# Editing a nanobody against bacterial dTDP-4-dehydrorhamnose 3,5-epimerase

Target epimerase: MQSLDKNQIFESVRTDLFVQNYQKPEQIEGVKIVQFKQFTGEDGTFEDMIRLDDTGHLQLFPDFQLKQINRSKVLAGTVKAWHIHFNQEDLWYVPPEDHMILGLWDTRENSTTKDVKMRVVMGAGMSQWVYVPRGVAHGVVNVNNKTGTIIYLVNQQYDINQPDEYRLSWDKAGKDFWEIKKG

Starting nanobody binder, numbered sequentially along its chain: QVQLQESGGGLVQPGGSLRLSCSASGSIFDILPMGWYRQALGKQRELVANILIQGDAYYIDSVKGRFTISRDNAKNMVYLQMNSLKPEDTAVYFCNALGAGGSGVYGWQNYWGQGTQVTVSS

The predicted pose of the binder on its target:
């Protein structure tokens, strides 16, 4: 029976040892994450991202009244945050070939998860929709070394005369919120 | 391959109740929503309610508070409890599942049952 005693690691190192904990992150009330399949073959990939039924309901999110589809590009290392909508809801998608972190911050006064923050890895080999309720602040950082794409569905058409887009400074939740985690 | 079979339709008086059942056979992997649609004579088929595998349910406004959808994943069953029925609820009710297709099929597939008639007589 051969093993090392912890005292066989010298003290200045031993006292800093830890066991890695892959704890489940907190969830904001009403945020939904729905993964879907990417099909890969010799000729490329295919994603059947979202479908509408005969009456125009999104089959994965039937409450969501689709009114506008947007595409945004995010330069490498760029943070785009914080966005808040009072009426608009969002469905966010990042292609699997990209790598971004979606930041969410529950700023709703009457939420059971008031002030909770989430960091959701998007893309990175995954295909998923993230539903962002109204009143949840959101933003993104592109952690890849190339320009990335966001496709997002919204349930309000943009109205320049009465825009439902409000901002907080990108660092309002702390300057380190958007930093890449070190392993 | 998913195959759906409905039961529980029939004739009922206004204010009455019916419980629809849908039995799913085959693999249920990659099935996200299951639900109920209805089609009245001469009308387009419309969503009534759906339910995700985790139990999150959605209802159209005209049935909220009267209808309850539930699923039993161990038995591969989806149910629609319909209370306080109105003549406007008269339709053929179809079970639906949105899931992965069979071998060699890309994308989502809609699976439908044959339908079960619900008639609410005035």
């Amino acid at each position: 029976m051969q093993s090392l005693d912890k005292n066989q690691i010298f003290e200045s190192v031993r006292t800093d040892l830890f066991v890695q904990n892959y704890q489940k992150p907190e969830q904001i009330e009403g945020v939904k994450i729905v993964q879907f399949k990417q099909f890969t073959g010799e000729d490329g990939t295919f994603e059947d991202m979202i479908r509408l039924d005969d009456t125009g309901h999104l089959q994965l999110f039937p409450d969501f009244q689709l009114k506008q589809i947007n595409r945004s590009k995010v330069l490498a290392g760029t943070v785009k945050a914080w966005h808040i909508h009072f009426n608009q809801e969002d469905l966010w998608y990042v292609p699997p070939e990209d790598h971004m972190i979606l930041g969410l911050w529950d700023t709703r006064e009457n939420s059971t998860t008031k002030d909770v923050k989430m960091r959701v890895v998007m893309g990175a080999g995954m295909s998923q929709w993230v539903y962002v309720p109204r009143g949840v602040a959101h933003g993104v950082v592109n952690v890849n070394n190339k320009t990335g794409t966001i496709i997002y569905l919204v349930n309000q058409q943009y109205d320049i005369n009465q825009p439902d887009e409000y901002r907080l400074s990108w660092d309002k939740a702390g300057k380190d919120f958007w930093e890449i985690k070190k392993g | 391959q998913v195959q759906l079979q409905e039961s529980g339709g029939g004739l009922v008086q206004p204010g009455g109740s019916l419980r629809l059942s849908c039995s799913a056979s085959g693999s249920i992997f990659d099935i996200l929503p299951m639900g109920w649609y209805r089609q009245a004579l001469g009308k387009q088929r419309e969503l009534v309610a759906n339910i995700l595998i985790q139990g999150d349910a959605y209802y159209i406004d005209s049935v909220k508070g009267r209808f309850t959808i539930s699923r039993d994943n161990a038995k591969n069953m989806v149910y629609l409890q319909m209370n306080s029925l109105k003549p406007e609820d008269t339709a053929v009710y179809f079970c639906n599942a949105l899931g992965a297709g069979g071998s060699g099929v890309y994308g989502w597939q809609n699976y439908w049952g044959q339908g079960t008639q619900v008639t609410v007589s005035s």

All structures and binding effects described here are computed predictions, not measurements.

## CDR3 and the flanking loops

Q: What does G107V, in the binder's CDR3, do to the starting design?

A: It is predicted to destabilize the complex. Gly107 only grazes target Phe39, Phe46 and Asp48, and with valine the binder cannot be placed reliably. A branched side chain may crowd or stiffen this version of the loop. The starting design remains the running best.

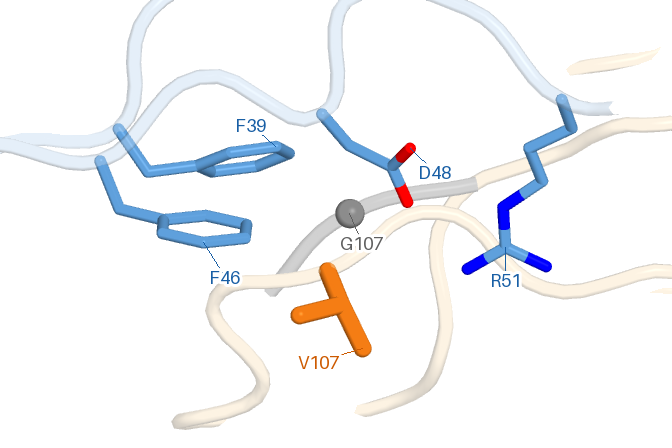
G107V near target Phe39, Phe46, Asp48 and Arg51, with the old side chain gray, the new one orange and target residues blue. Dashes in these pictures mark polar contacts in a single prediction; a bond that most other predictions lack is treated as absent in the text.

Q: How does P33S in CDR1 fare together with Y106S in CDR3?

A: The pair is predicted to be neutral and is not kept. Binder Pro33 rests on target Leu60, and binder Tyr106 on target Phe39 and Phe46, whereas the small serines hardly reach these surfaces. Gains elsewhere may compensate: binder Asp30 forms a salt bridge with target Lys37, and binder Gln54 hydrogen-bonds to the backbone of target Ile33.

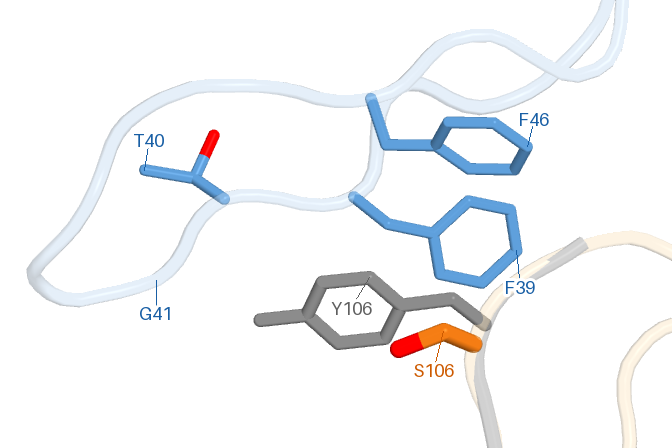
Y106S beside target Phe39, Thr40, Gly41 and Phe46.

Q: What if Y106S is paired with its neighbor G107D?

A: This trial is predicted to be strongly deleterious, and both edits are dropped. No dependable bound structure emerges. Since Y106S is tolerated in the previous pairing, suspicion falls on the aspartate, which would put a negative charge near target Asp48, Phe39 and Phe46.

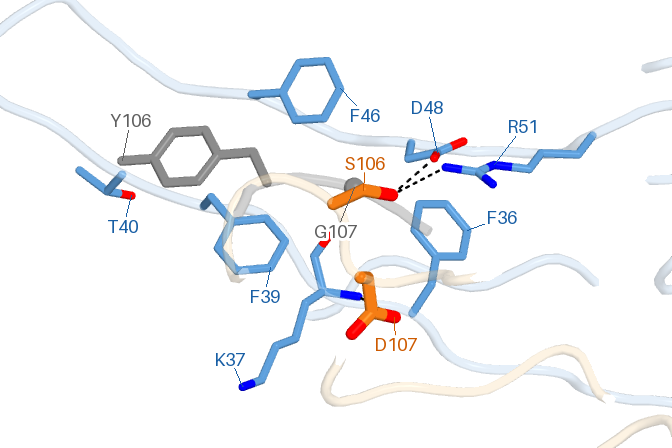
Y106S and G107D with target Phe39, Phe46, Asp48 and their neighbors.

Q: What follows from Y58L in CDR2?

A: It is predicted to destabilize the complex greatly, so tyrosine stays. The Tyr58 ring lies against target Pro62 and Asp63, while the leucine variant has no trustworthy placement. Hydrophobic bulk is probably a poor substitute for a flat ring with a polar edge here.

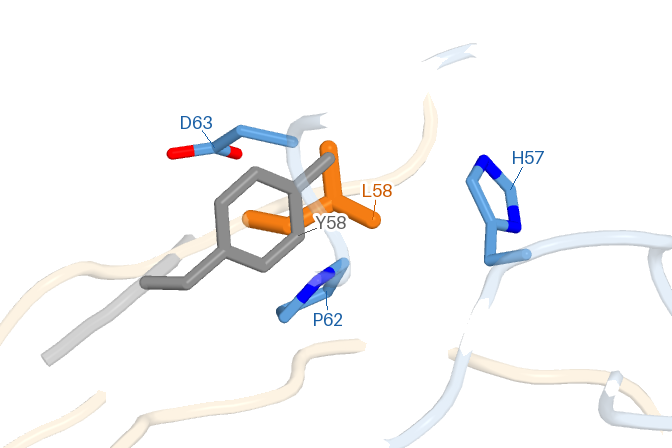
Y58L next to target His57, Pro62 and Asp63.

Q: How does the binder respond to P33A in CDR1?

A: The edit is predicted to stabilize the complex and joins the running best. Alanine retains little of proline's contact with target Leu60, so local packing does not explain the gain. Removing proline may let the loop settle differently: binder Asp30 now pairs with target Lys37 and binder Trp108 meets target Phe39, although framework Gln44 loses its hydrogen bond to target Asp54.

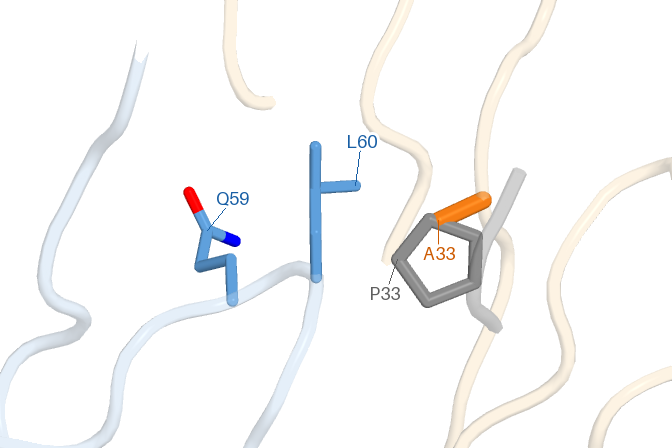
P33A alongside target Gln59 and Leu60.

Q: What happens when G107V comes with W108Y in CDR3?

A: The combination is predicted to be neutral, leaving the running best unchanged. Val107 now sits against target Phe46. Tyr108 keeps tryptophan's packing on target Phe36, Lys37, Phe39 and Asp48, giving up hydrogen bonds to Asp48 while bonding to the Lys37 backbone. Valine seems able to fit when its neighbor is smaller.

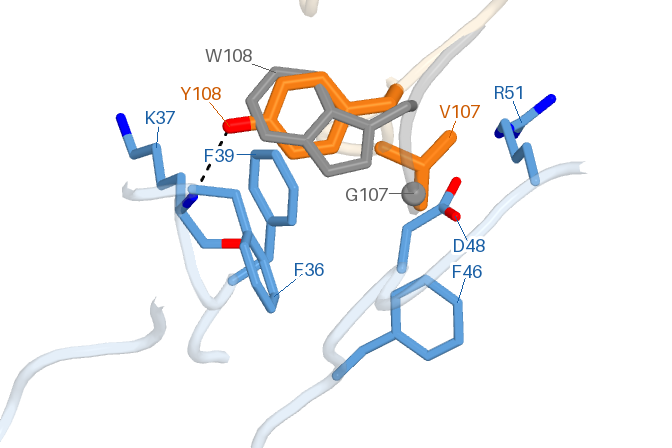
W108Y and G107V among target Phe36, Lys37, Phe39, Phe46, Asp48 and Arg51.

Q: What is the effect of Y58D in CDR2 plus G107L in CDR3?

A: They are predicted to be highly deleterious and are discarded. The binder's position becomes too uncertain to read new contacts. Aspartate would replace a ring with a negative charge beside target Asp63, and leucine may crowd CDR3, but the trial cannot separate these effects.

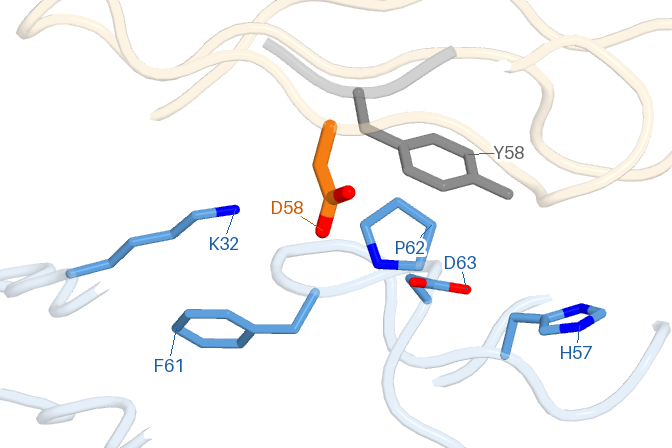
Y58D near target Lys32, His57, Phe61, Pro62 and Asp63.

Q: What does G107V do alone, now that the binder carries Ala33?

A: It is again predicted to be deleterious, and glycine stays. Its light contact with target Phe39, Phe46 and Asp48 gives way to an uncertain binding arrangement. The neutral result with W108Y supports the idea that tolerance for valine depends on binder residue 108.

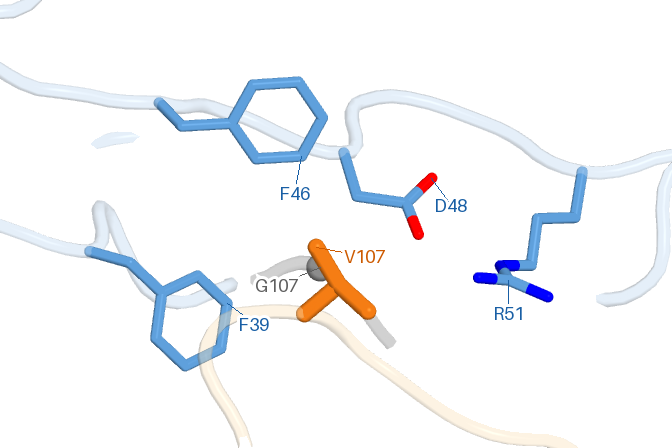
G107V facing target Phe39, Phe46, Asp48 and Arg51.

## CDR2 and the CDR3 aromatic patch

Q: How do Q54N in CDR2 and W108Y in CDR3 fare together?

A: They are predicted to be beneficial, and both enter the running best. The shorter Asn54 preserves glutamine's hydrogen bond to the backbone of target Ile33. Tyr108 gives up packing on target Arg51 and swaps a hydrogen bond to the target's Asp48 backbone for one to the Lys37 backbone. Its own backbone still bonds to Asp48 and Arg51. The new hydroxyl may help, though neither edit can take sole credit.

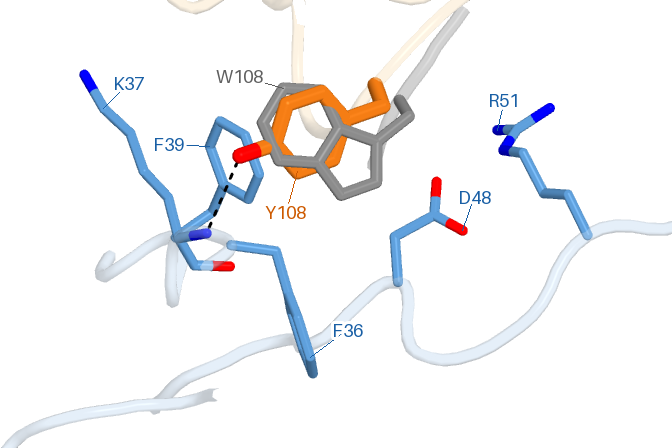
W108Y amid target Phe36, Lys37, Phe39, Asp48 and Arg51.

Q: What comes of L52D in CDR2 with Y106L in CDR3?

A: The result is predicted to be neutral, and neither edit is retained. Leu52 leans on target Leu60, whereas aspartate only skims it and Val34. Binder Leu106 still meets target Phe39 but lacks tyrosine's hydrogen bond there and its contact with Phe46. Binder Asn50 gains packing on target Pro62, yet the contacts do not fully explain why the losses cost so little.

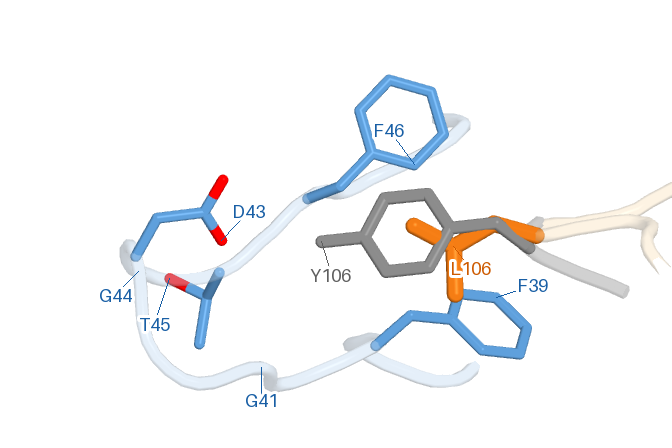
Y106L with target Phe39, Phe46 and nearby loop residues.

Q: What does Y108M do in CDR3?

A: It is predicted to destabilize the complex, so Tyr108 stays. Methionine keeps its backbone hydrogen bonds to target Asp48 and Arg51 and still touches Phe39, but loses Phe36 and Lys37, including the hydrogen bond to the latter. This isolated edit suggests that a broad ring covers the patch better than a flexible chain.

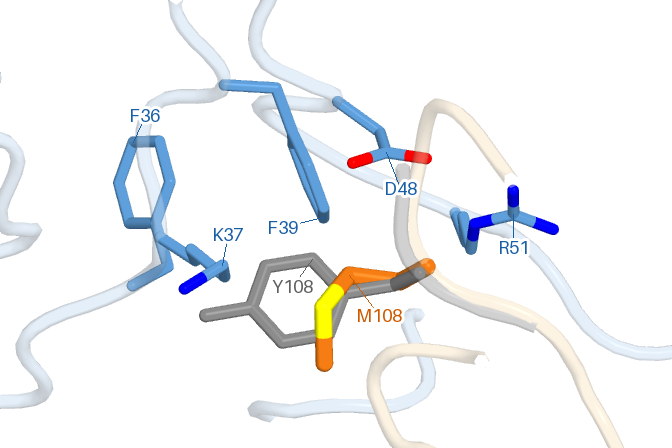
Y108M beside target Phe36, Lys37, Phe39, Asp48 and Arg51.

Q: What about Y58H in CDR2 combined with Y108W in CDR3?

A: The pair is predicted to leave stability about the same and is not adopted. His58 holds on to target Pro62 but not Asp63, while binder Trp108 covers tyrosine's patch and regains packing on target Arg51. Binder Asp30 and Asp56 gain salt bridges to target Lys37 and Lys32, respectively. Other aromatic rings appear acceptable at both positions, at least together.

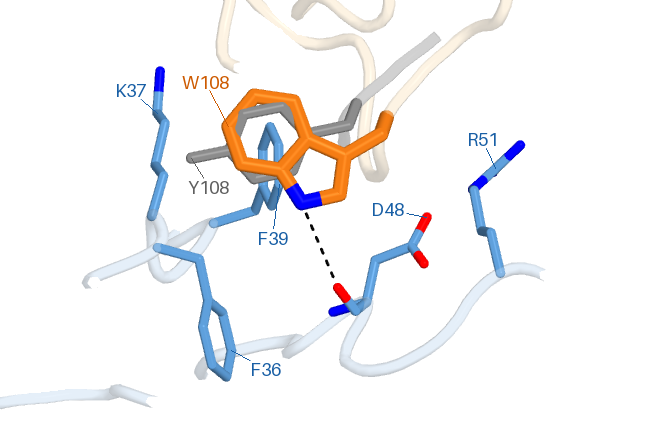
Y108W against target Phe36, Lys37, Phe39, Asp48 and Arg51.

Q: How do the CDR2 edits L52I and A57I affect the design?

A: They are predicted to stabilize the complex greatly, and both join the running best. Ile52 keeps leucine's contact with target Leu60 and adds Val34, so its branching may better suit this hydrophobic surface. Binder residue 57 makes no lasting target contact before or after, but could help shape the loop, and the two contributions are not separated. Elsewhere, binder Asp30 pairs with target Lys37, binder Leu32 reaches target Phe36, and framework Tyr37 moves its hydrogen bond from target Asp53 to Gln59.

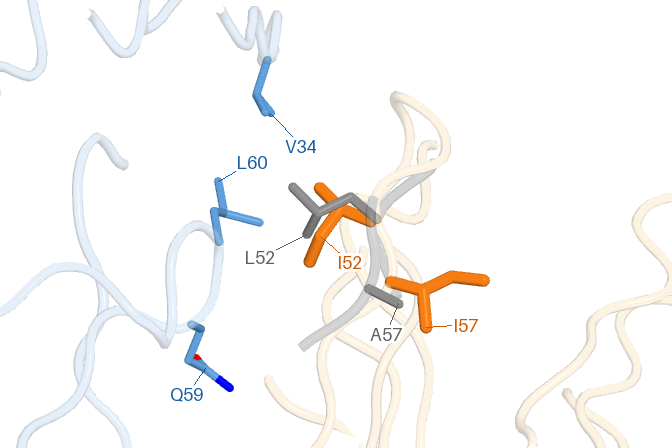
L52I and A57I with target Val34, Gln59 and Leu60.

## The target strand at Ile33 and the surface facing CDR3

Q: What results from N54H in CDR2 and L98I in CDR3?

A: This trial is predicted to be strongly deleterious, and the running best stands. Asn54 bonds to the backbone of target Ile33 and rests on Val34, while histidine merely brushes Ile33. Binder Ile52 also loses Val34, and binder residue 98 shifts from target Arg51 to Gln59. A loosened hold on the strand is a plausible cause, though L98I may contribute.

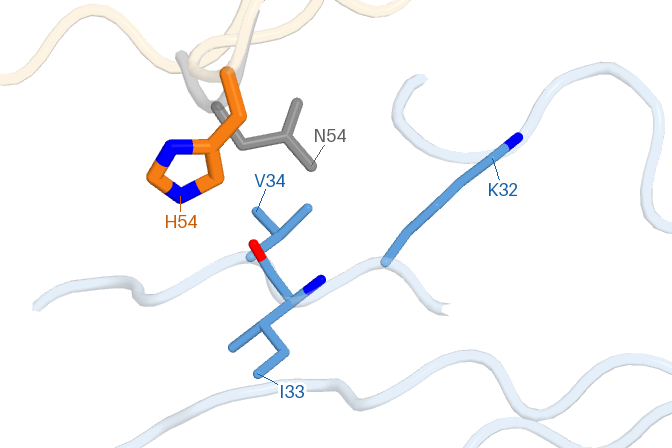
N54H along target Lys32, Ile33 and Val34.

Q: How does CDR3 take Y108L with N110D?

A: The edits are predicted to destabilize the complex and are set aside. Asp110 keeps asparagine's hydrogen bond to target Gln59 and adds a salt bridge to Arg51. Binder Leu108 touches Arg51 but no longer bonds to it, and loses target Phe36 and Lys37. The new charge pair apparently does not make up for the missing ring.

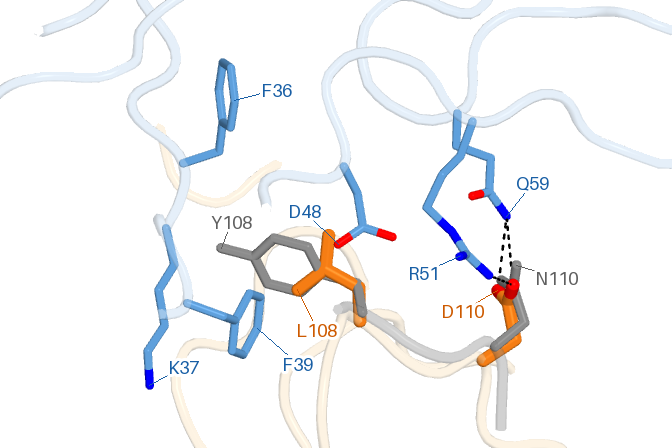
Y108L and N110D near target Phe36, Lys37, Phe39, Asp48, Arg51 and Gln59.

Q: What do D56S in CDR2 and A100V in CDR3 change?

A: They are predicted to be neutral and are not carried forward. Serine largely gives up aspartate's contact with target Lys32, while valine rests on target Phe39 as alanine does. Binder Tyr106 gains packing on target Phe39 and Phe46, but binder Ile52 loses target Val34, so the changes may cancel.

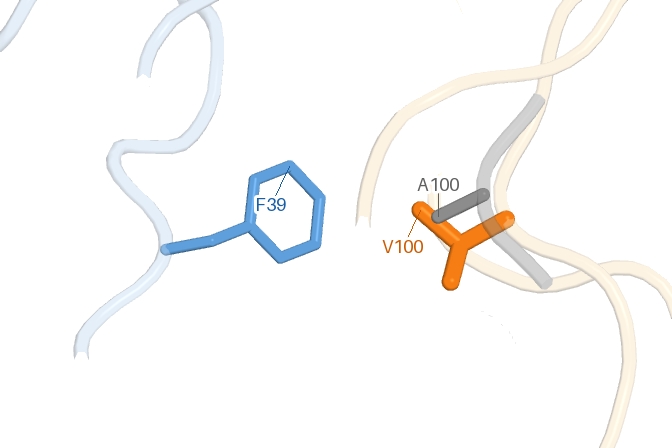
A100V next to target Phe39.

Q: What is the outcome of N54Q in CDR2 with Y108F in CDR3?

A: The pair is predicted to be deleterious, and neither is kept. Gln54 touches target Val34 without bonding to Ile33. Binder Phe108 preserves the ring's packing but, lacking a hydroxyl, loses the bond to the backbone of target Lys37. Either missing bond may matter, as may the lost salt bridge between framework Arg45 and target Asp54.

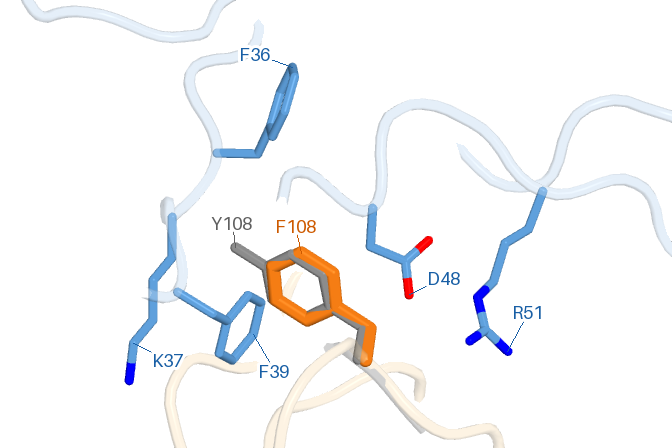
Y108F among target Phe36, Lys37, Phe39, Asp48 and Arg51.

Q: How do L32K in CDR1 and Y58I in CDR2 fare?

A: They are predicted to destabilize the complex severely and are dropped. The new lysine keeps contact with target Phe36 and bonds to the Gln35 backbone, but leaves Leu60. Binder Ile58 retains target Pro62 while losing Asp63 and tyrosine's hydrogen bond to target Lys32. The result echoes Y58L, although the lysine may share responsibility.

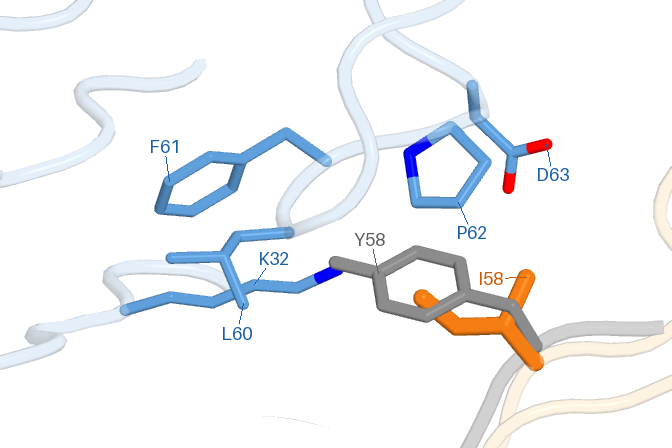
Y58I beside target Lys32, Leu60, Phe61, Pro62 and Asp63.

## The whole interface

The overall best design carries P33A, L52I, Q54N, A57I and W108Y, and is predicted to form a far more stable complex than the starting design, with a confidently modelled interface.

Its sequence: QVQLQESGGGLVQPGGSLRLSCSASGSIFDILAMGWYRQALGKQRELVANIIINGDIYYIDSVKGRFTISRDNAKNMVYLQMNSLKPEDTAVYFCNALGAGGSGVYGYQNYWGQGTQVTVSS

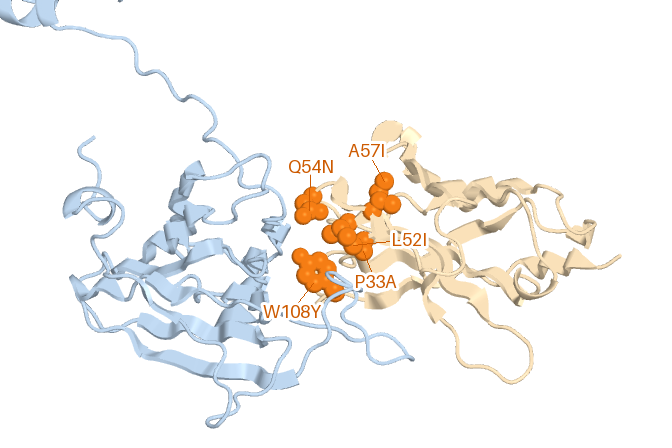
The final complex, with the target pale blue, the binder pale orange and side chains that differ from the start as orange spheres.

In CDR3, the predictions favor an aromatic side chain that can donate a hydrogen bond at binder position 108. Tyrosine or tryptophan covers target Phe36, Lys37, Phe39 and Asp48, while its backbone bonds to Asp48 and Arg51. Glycine is the safest choice at binder position 107, whereas 106 appears more forgiving.

In CDR2, they favor a ring at position 58 over target Pro62, a compact amide at 54 bonding to the backbone of target Ile33, and isoleucines together at 52 and 57, with the former spanning target Val34 and Leu60. In CDR1, alanine is preferred to proline at 33, and the hydrophobic Leu32 meets target Phe36 and Leu60. Salt bridges from binder Asp30 and Arg45 to target Lys37 and Asp54, along with hydrogen bonds to target Gln59, round out the interface.

The predictions argue against nonaromatic side chains at binder positions 58 and 108, against bulk or negative charge at 107 beside Trp108, and against combinations that loosen CDR2's hydrogen bond to the target strand.